# Minibinder variants against heat shock protein HspQ

The target was heat shock protein HspQ from a Pelagibacteraceae bacterium.

Target sequence: MNEKQAKFSIGDIVKHKYFNFRGVIYDVDFEFNNSEEWYRSIPKDVRPRKDQPFYHLLAENNEITYEAYVSEQNLITDNSGEPVQHPLIKEVFSKKKGSVYYKRSN

Starting binder sequence: QMKLYITFEEFKKLTDEERVEFGRELVELGKIPSSTFERFEDRFKNAGKYTDEQLESAFDYVMSKAFN

Backbone model:
Amino acid sequence: MNEKQAKFSIGDIVKHKYFNFRGVIYDVDFEFNNSEEWYRSIPKDVRPRKDQPFYHLLAENNEITYEAYVSEQNLITDNSGEPVQHPLIKEVFSKKKGSVYYKRSN
Amino acid sequence: QMKLYITFEEFKKLTDEERVEFGRELVELGKIPSSTFERFEDRFKNAGKYTDEQLESAFDYVMSKAFN
Repeated sequence: MNEKQAKFSIGDIVKHKYFNFRGVIYDVDFEFNNSEEWYRSIPKDVRPRKDQPFYHLLAENNEITYEAYVSEQNLITDNSGEPVQHPLIKEVFSKKKGSVYYKRSN
Repeated sequence: QMKLYITFEEFKKLTDEERVEFGRELVELGKIPSSTFERFEDRFKNAGKYTDEQLESAFDYVMSKAFN
């Protein structure tokens, strides 16, 4: 089944299933949106399917903040309630209610 | 040659030389920029100088850049 719908939405806080980082979703590609060359450089046995959502994250780990691009299959919801400390959050989002950030209306 | 999609526990069990090789292989394959590896190279090369938290932070960052 091709997934035209995304499991997560802009403003959701998610964490990686295997690595210890998390982030706020600020954009969604409903299919993989990078080069074929990049895709094929991922080892075949861990290469995500292209026909799933990929998420752009304002991400953090215990020390630093950065941006990440992560397949839906590798994410789970972060239910901690803790804010993400990425400096660009204030540029993209106006407020946080519970575990969800809300984009600026402009 | 070297397994690259590994856990932090597997990364910790590598030797200093193997962790450097791991980072350089990711650069060689184009998975990360050399600047990403250089930023944390000392932690890979001299892991005994760092806490597990500092090692994991560098590892998670590198993996976030290398894989989707």

All structures and binding outcomes here are computed predictions, with no measured affinities behind them.

## Contacts with target Glu63, Trp38 and Ser71

The Arg43→His variant was predicted to engage the target far less strongly than its parent, the starting design. Arg43, in the binder's third helix, had formed a salt bridge with target Glu63. The variant could not be placed on the target with confidence, so its contacts were unknown. Histidine is shorter than arginine and mostly uncharged at neutral pH, which would probably make it a poor partner for that carboxylate.

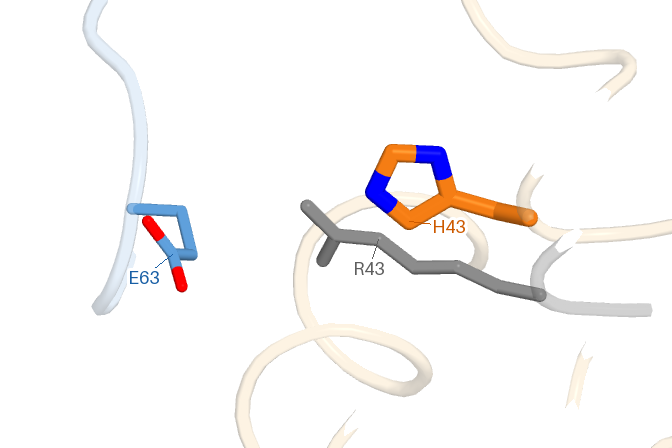
Arg43→His beside target Glu63, with the old side chain in gray, the new one in orange and the target's residues in blue. Only one of the repeated predictions is pictured each time, with dashes for its possible hydrogen bonds; the discussion ignores those that don't recur across predictions.

For Asn68→Gly, at the binder's C-terminus, predicted binding went down. Asn68 had hydrogen bonded to target Trp38 and the Tyr69 backbone, rested against Phe54, and used its own backbone to bond with Ser71 and Asn74. Glycine kept a backbone bond to Asn74 and added one to target His16, but lost the rest.

Elsewhere, binder Lys65 and Phe67 picked up target Trp38 and Ile42, respectively, while binder Lys31, Glu53 and Ser64 lost packing against target Trp38, Asn62 and Tyr66. The asparagine side chain seemed to anchor the tail in a way that flexible glycine could not.

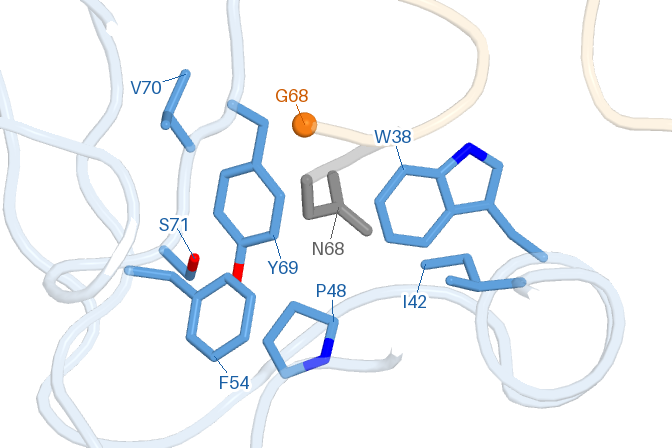
Asn68→Gly among target Trp38, Phe54, Tyr69, Ser71 and their neighbors.

With Lys31→Val in place, the binder was predicted to underperform the parent. From a binder loop, Lys31 had lain against target Trp38 and Ser41 and hydrogen bonded to Ser41. Valine still touched Ser41 and made a backbone hydrogen bond to Trp38, but gave up the Trp38 packing and the Ser41 bond. A short, branched side chain apparently could not replace lysine's long carbon chain and polar tip.

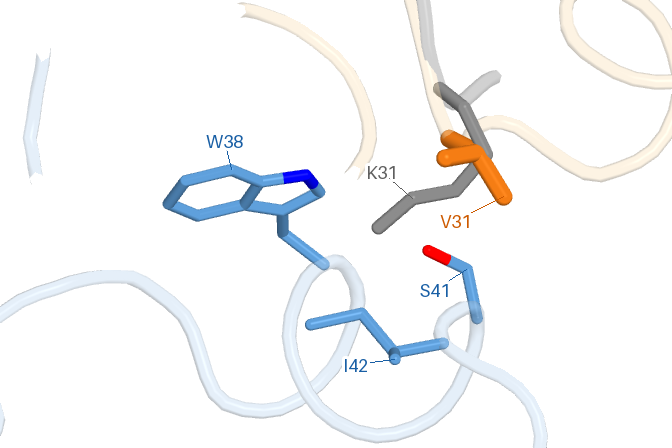
Lys31→Val near target Trp38, Ser41 and Ile42.

## The binder's fourth helix

Glu53→Asp left the binder about as sticky toward the target as before, according to the model. Glu53 had leaned on target Asn62, and the shorter aspartate met the same residue through a hydrogen bond from its backbone. The charge was preserved, and the exact length of the side chain seemed to matter little. The parent kept Glu53.

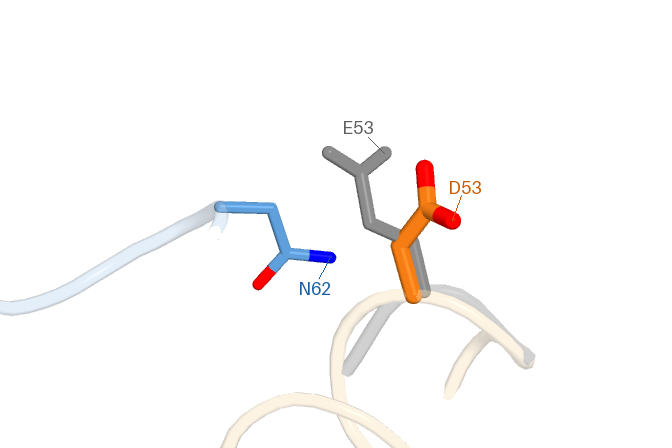
Glu53→Asp next to target Asn62.

The Phe59→Trp variant was expected to bind much more weakly than the parent. Binder Phe59 had packed against target Phe19, a residue also touched by binder Tyr5, Asp60 and Met63. No reliable complex emerged with tryptophan. Its larger ring system may have crowded this cluster or disturbed the binder's own packing, though there was no structure to confirm either idea.

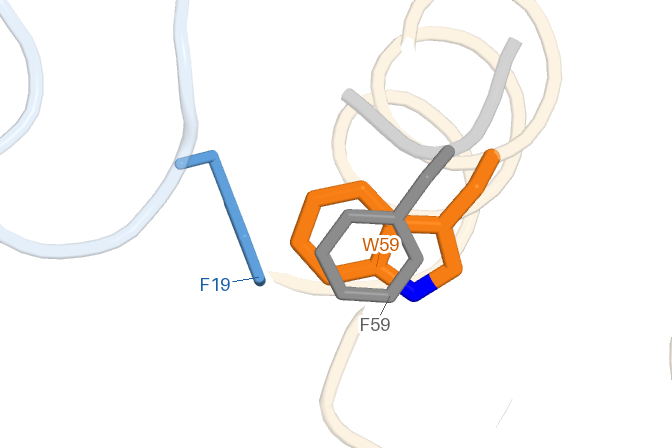
Phe59→Trp beside target Phe19.

Glu56→Lys sent predicted binding sharply downward. Binder Glu56 had rested against target Asn20, and the lysine variant had no dependable binding geometry. That modest contact did not explain so large a loss. Reversing the charge may have upset the local electrostatics, but this remained a guess.

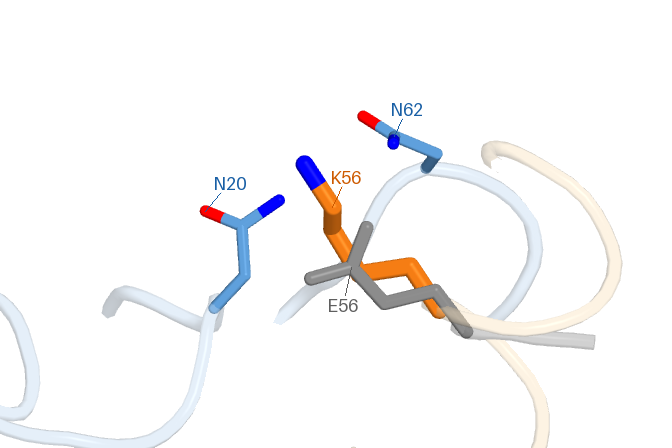
Glu56→Lys near target Asn20 and Asn62.

With Tyr61→Arg, the modelled binder fell far behind the parent. Binder Tyr61 had covered target Ile64 and Tyr66, a largely nonpolar surface well suited to an aromatic ring. The model could not settle on a complex for the arginine variant. A flexible, charged side chain was probably a poor substitute for the flat ring on this patch.

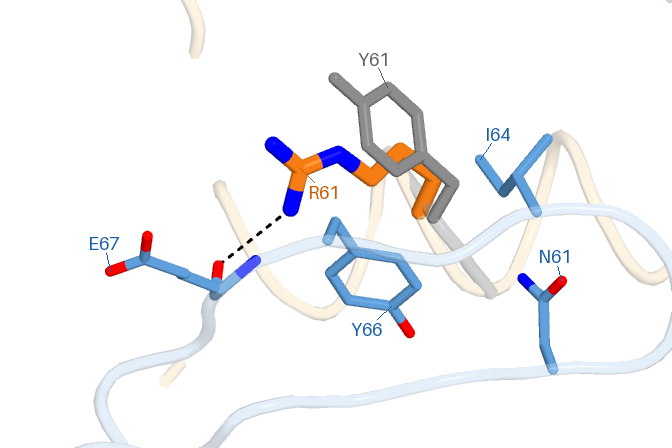
Tyr61→Arg with target Asn61, Ile64, Tyr66 and Glu67.

## Around target Trp38, Ser41 and Glu67

Gly30→Trp made the binder much less sticky in the prediction. Gly30, in a binder loop, had only grazed target Trp38. The new tryptophan packed on target Pro43 and bonded to Ser41 through its backbone. Binder Leu4 also reached target Val46, and binder Phe67 reached His16 and Tyr18.

However, binder Lys31 lost its Trp38 packing and its Ser41 hydrogen bond, and binder Tyr5 came off Val46. The bulky residue appeared to rearrange the interface, trading established contacts for less useful ones. Glycine may also have allowed a loop shape that tryptophan resists.

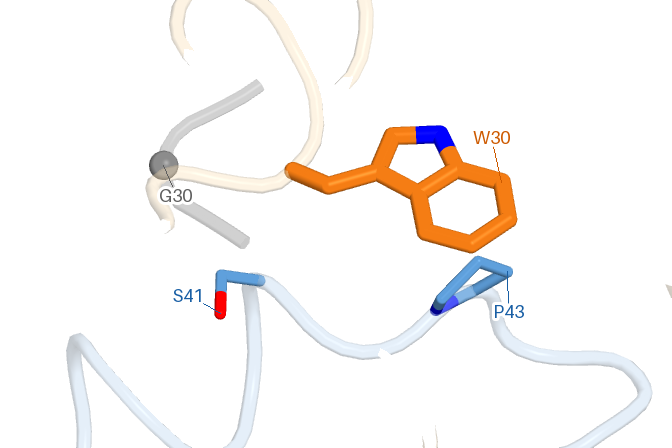
Gly30→Trp near target Ser41 and Pro43, with the old binder laid onto the new pose.

The Lys65→Gln variant was predicted to engage the target more strongly than the parent. At this position in the fourth helix, lysine and glutamine both hydrogen bonded to the backbone of target Glu67. The contact gained was elsewhere, a hydrogen bond from binder Lys31 to the target Trp38 backbone. A neutral amide can satisfy a backbone partner without bringing a charge into the interface, which may have helped, although the local contacts did not establish the cause. This variant became the parent.

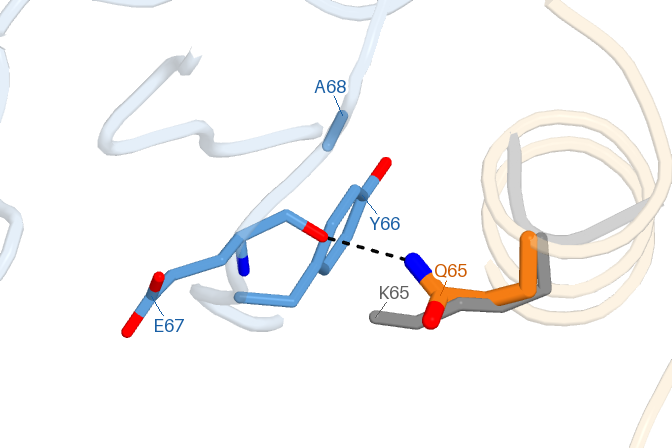
Lys65→Gln beside target Tyr66, Glu67 and Ala68.

For Lys31→Glu, the computed change in binding was steeply downward. In the new parent, binder Lys31 had packed on target Trp38, Ser41 and Ile42 and bonded to Ser41 and the Trp38 backbone. Glutamate held on to Ser41 and Ile42, even adding a bond to the Ile42 backbone, but lost Trp38 altogether. Binder Asn68 also slipped off target Phe54.

Both valine and glutamate had thus given up the packing on Trp38. This suggested that the site favored lysine's reach along the ring, together with a tip able to donate a hydrogen bond to a backbone carbonyl.

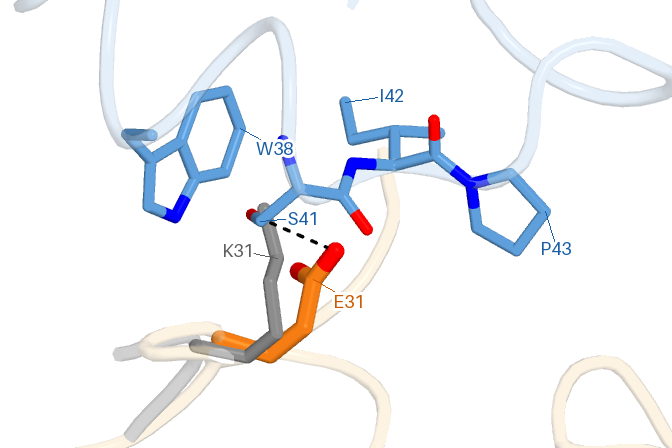
Lys31→Glu with target Trp38, Ser41, Ile42 and Pro43.

## The target's Phe19 patch

With Tyr5→Phe in place, the binder was predicted to outbind the parent. Tyr5, in a loop near the binder's N-terminus, had packed on target Phe19 and Val46. Phenylalanine kept both and also touched target Tyr18. The tyrosine hydroxyl had shown no hydrogen bond to the target, and removing it plausibly let the ring sit more comfortably in this hydrophobic patch. The edit was carried forward alongside Gln65.

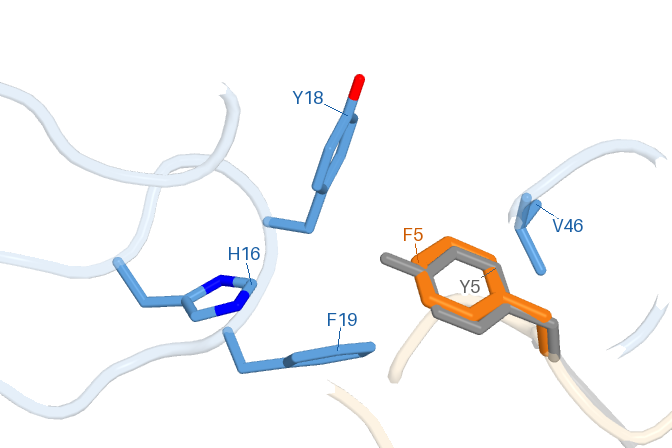
Tyr5→Phe among target His16, Tyr18, Phe19 and Val46.

Phe5→Leu rendered the modelled binder far less sticky. Leucine still contacted target Phe19 and Val46 but no longer reached Tyr18. Tyrosine had touched the same residues as leucine, so the missing Tyr18 contact might not be the whole explanation. The breadth and flatness of an aromatic ring probably mattered too.

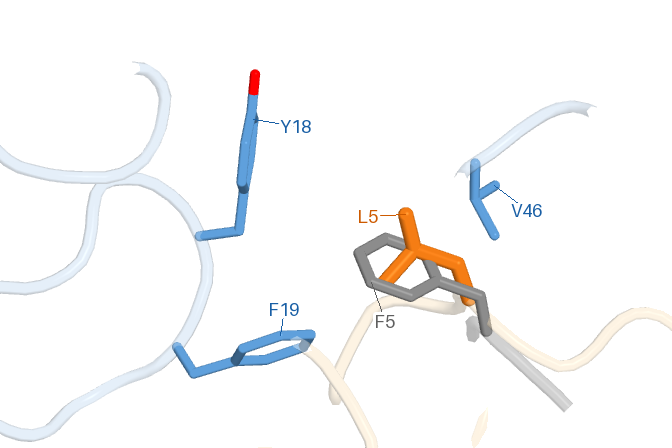
Phe5→Leu with target Tyr18, Phe19 and Val46.

## Target Glu63, Ile64 and Tyr66

The Arg43→Tyr variant was computed to hold the target much less strongly than the parent. The salt bridge to target Glu63 disappeared, and tyrosine found no lasting contact in its place. Binder Ser57 also shifted its hydrogen bond from the Glu63 side chain to that residue's backbone. Taken with the histidine variant, this pointed to a need for a long, positively charged side chain at binder position 43.

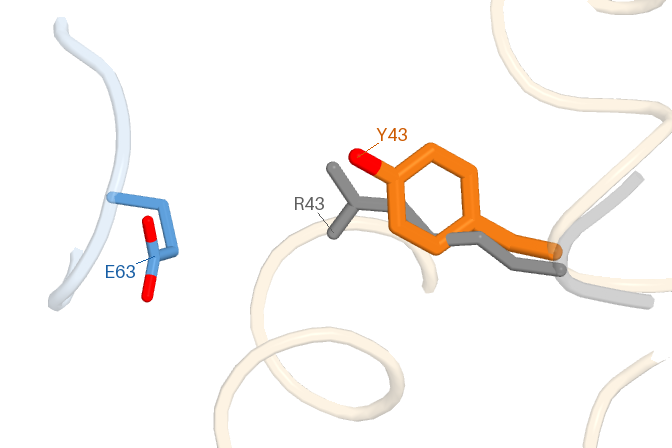
Arg43→Tyr beside target Glu63.

Tyr61→Met brought a large drop in predicted binding. The parent's ring had lain on target Ile64 and Tyr66, whereas the methionine variant, like the arginine one, gave no trustworthy placement. Since methionine is uncharged and hydrophobic, charge alone could not account for both results. The shared loss of a rigid aromatic ring was the more likely cause.

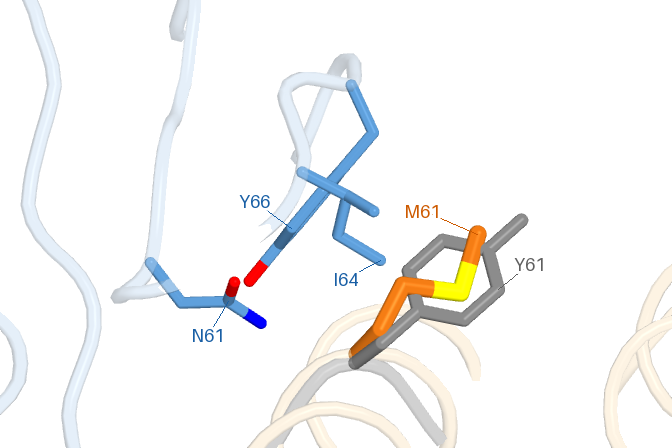
Tyr61→Met with target Asn61, Ile64 and Tyr66.

## Target Phe19 and Asn20

With Phe5→Ile, the binder was expected to underperform the parent by a wide margin. Isoleucine touched only target Val46, losing both Tyr18 and Phe19, and a new contact between binder Leu4 and target Pro43 did not compensate. Its branching close to the backbone probably limited its reach. Both aliphatic replacements had fared poorly, suggesting that hydrophobicity alone was insufficient here.

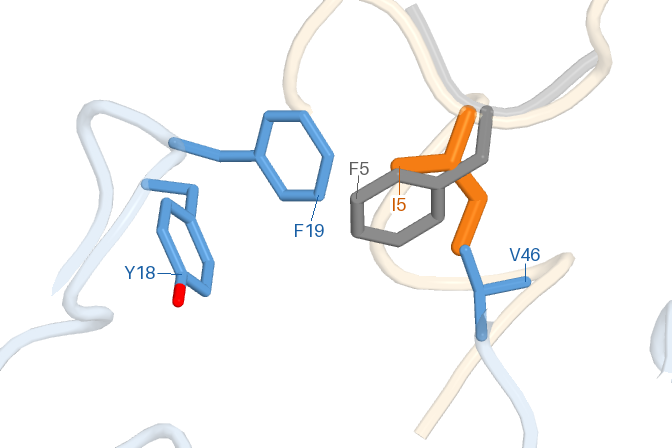
Phe5→Ile with target Tyr18, Phe19 and Val46.

Asp60→Ser made the binder stickier toward the target in the prediction. Asp60, in the fourth helix, had packed on target Phe19 and Asn20 and hydrogen bonded to the Asn20 backbone. Serine gave up Phe19, kept both interactions with Asn20, and added a hydrogen bond to target Asn61. A small hydroxyl that can both donate and accept seemed to suit this polar site, and it may also have avoided the cost of partly burying a carboxylate. The variant became the parent, retaining Phe5 and Gln65.

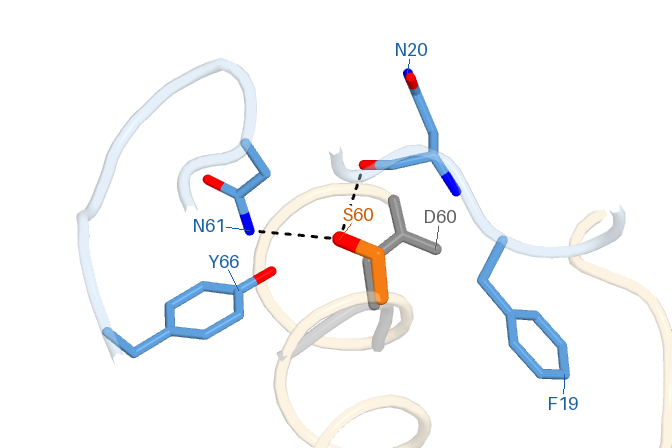
Asp60→Ser among target Phe19, Asn20, Asn61 and Tyr66.

The Ser60→His variant was predicted to engage the target far less strongly than that parent. Histidine restored the packing on target Phe19 and kept the Asn20 interactions, but lost the bond to Asn61. Binder Glu56 also came away from target Asn20. The ring may have been too bulky for the site. Both aspartate and histidine had touched Phe19 without bonding to Asn61, and both trailed serine, suggesting that the polar fit mattered more.

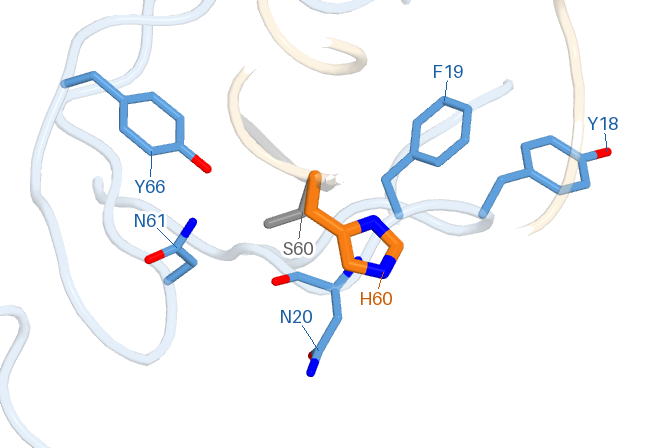
Ser60→His with target Tyr18, Phe19, Asn20, Asn61 and Tyr66.

## What HspQ favors in a binder

The best design combined Lys65→Gln, Tyr5→Phe and Asp60→Ser. It was predicted to bind far better than the starting design, with a confidently modelled interface.

Final binder sequence: QMKLFITFEEFKKLTDEERVEFGRELVELGKIPSSTFERFEDRFKNAGKYTDEQLESAFSYVMSQAFN

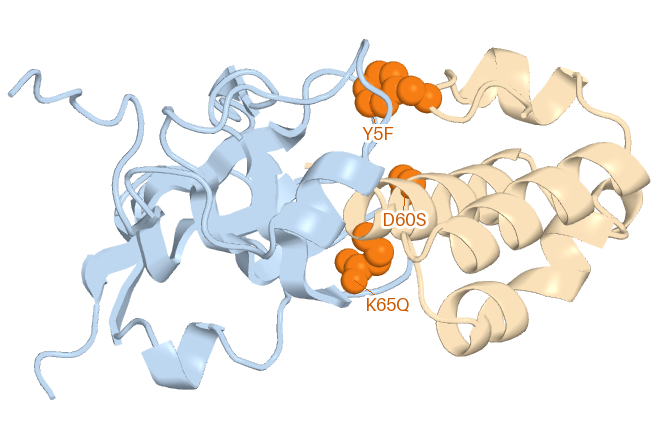
The whole final complex, with the target in pale blue, the binder in pale orange and the side chains that differ from the start as orange spheres.

The predictions favored aromatic rings on the target's hydrophobic patches: binder Phe5 against Tyr18, Phe19 and Val46, binder Phe59 against Phe19, and binder Tyr61 across Ile64 and Tyr66. Binder Phe40, Met63, Ser64 and Phe67 added packing, but were never varied.

Among the polar contacts, the predictions favored a long cation at binder position 43 for target Glu63, and lysine at 31 along target Trp38 and Ser41. They preferred a small hydroxyl at 60 between target Asn20 and Asn61, a neutral amide at 65 for the target Glu67 backbone, and asparagine at 68 to secure the tail near target Trp38 and Ser71. Position 53 tolerated either acidic residue.

The predictions argued against nonaromatic side chains at binder positions 5 and 61, charge reversal at 31 or 56, and loss of the positive charge at 43. They also disfavored trimming the side chains at 31 or 68, and adding bulk at 30, 59 or 60, even where a larger residue made new contacts.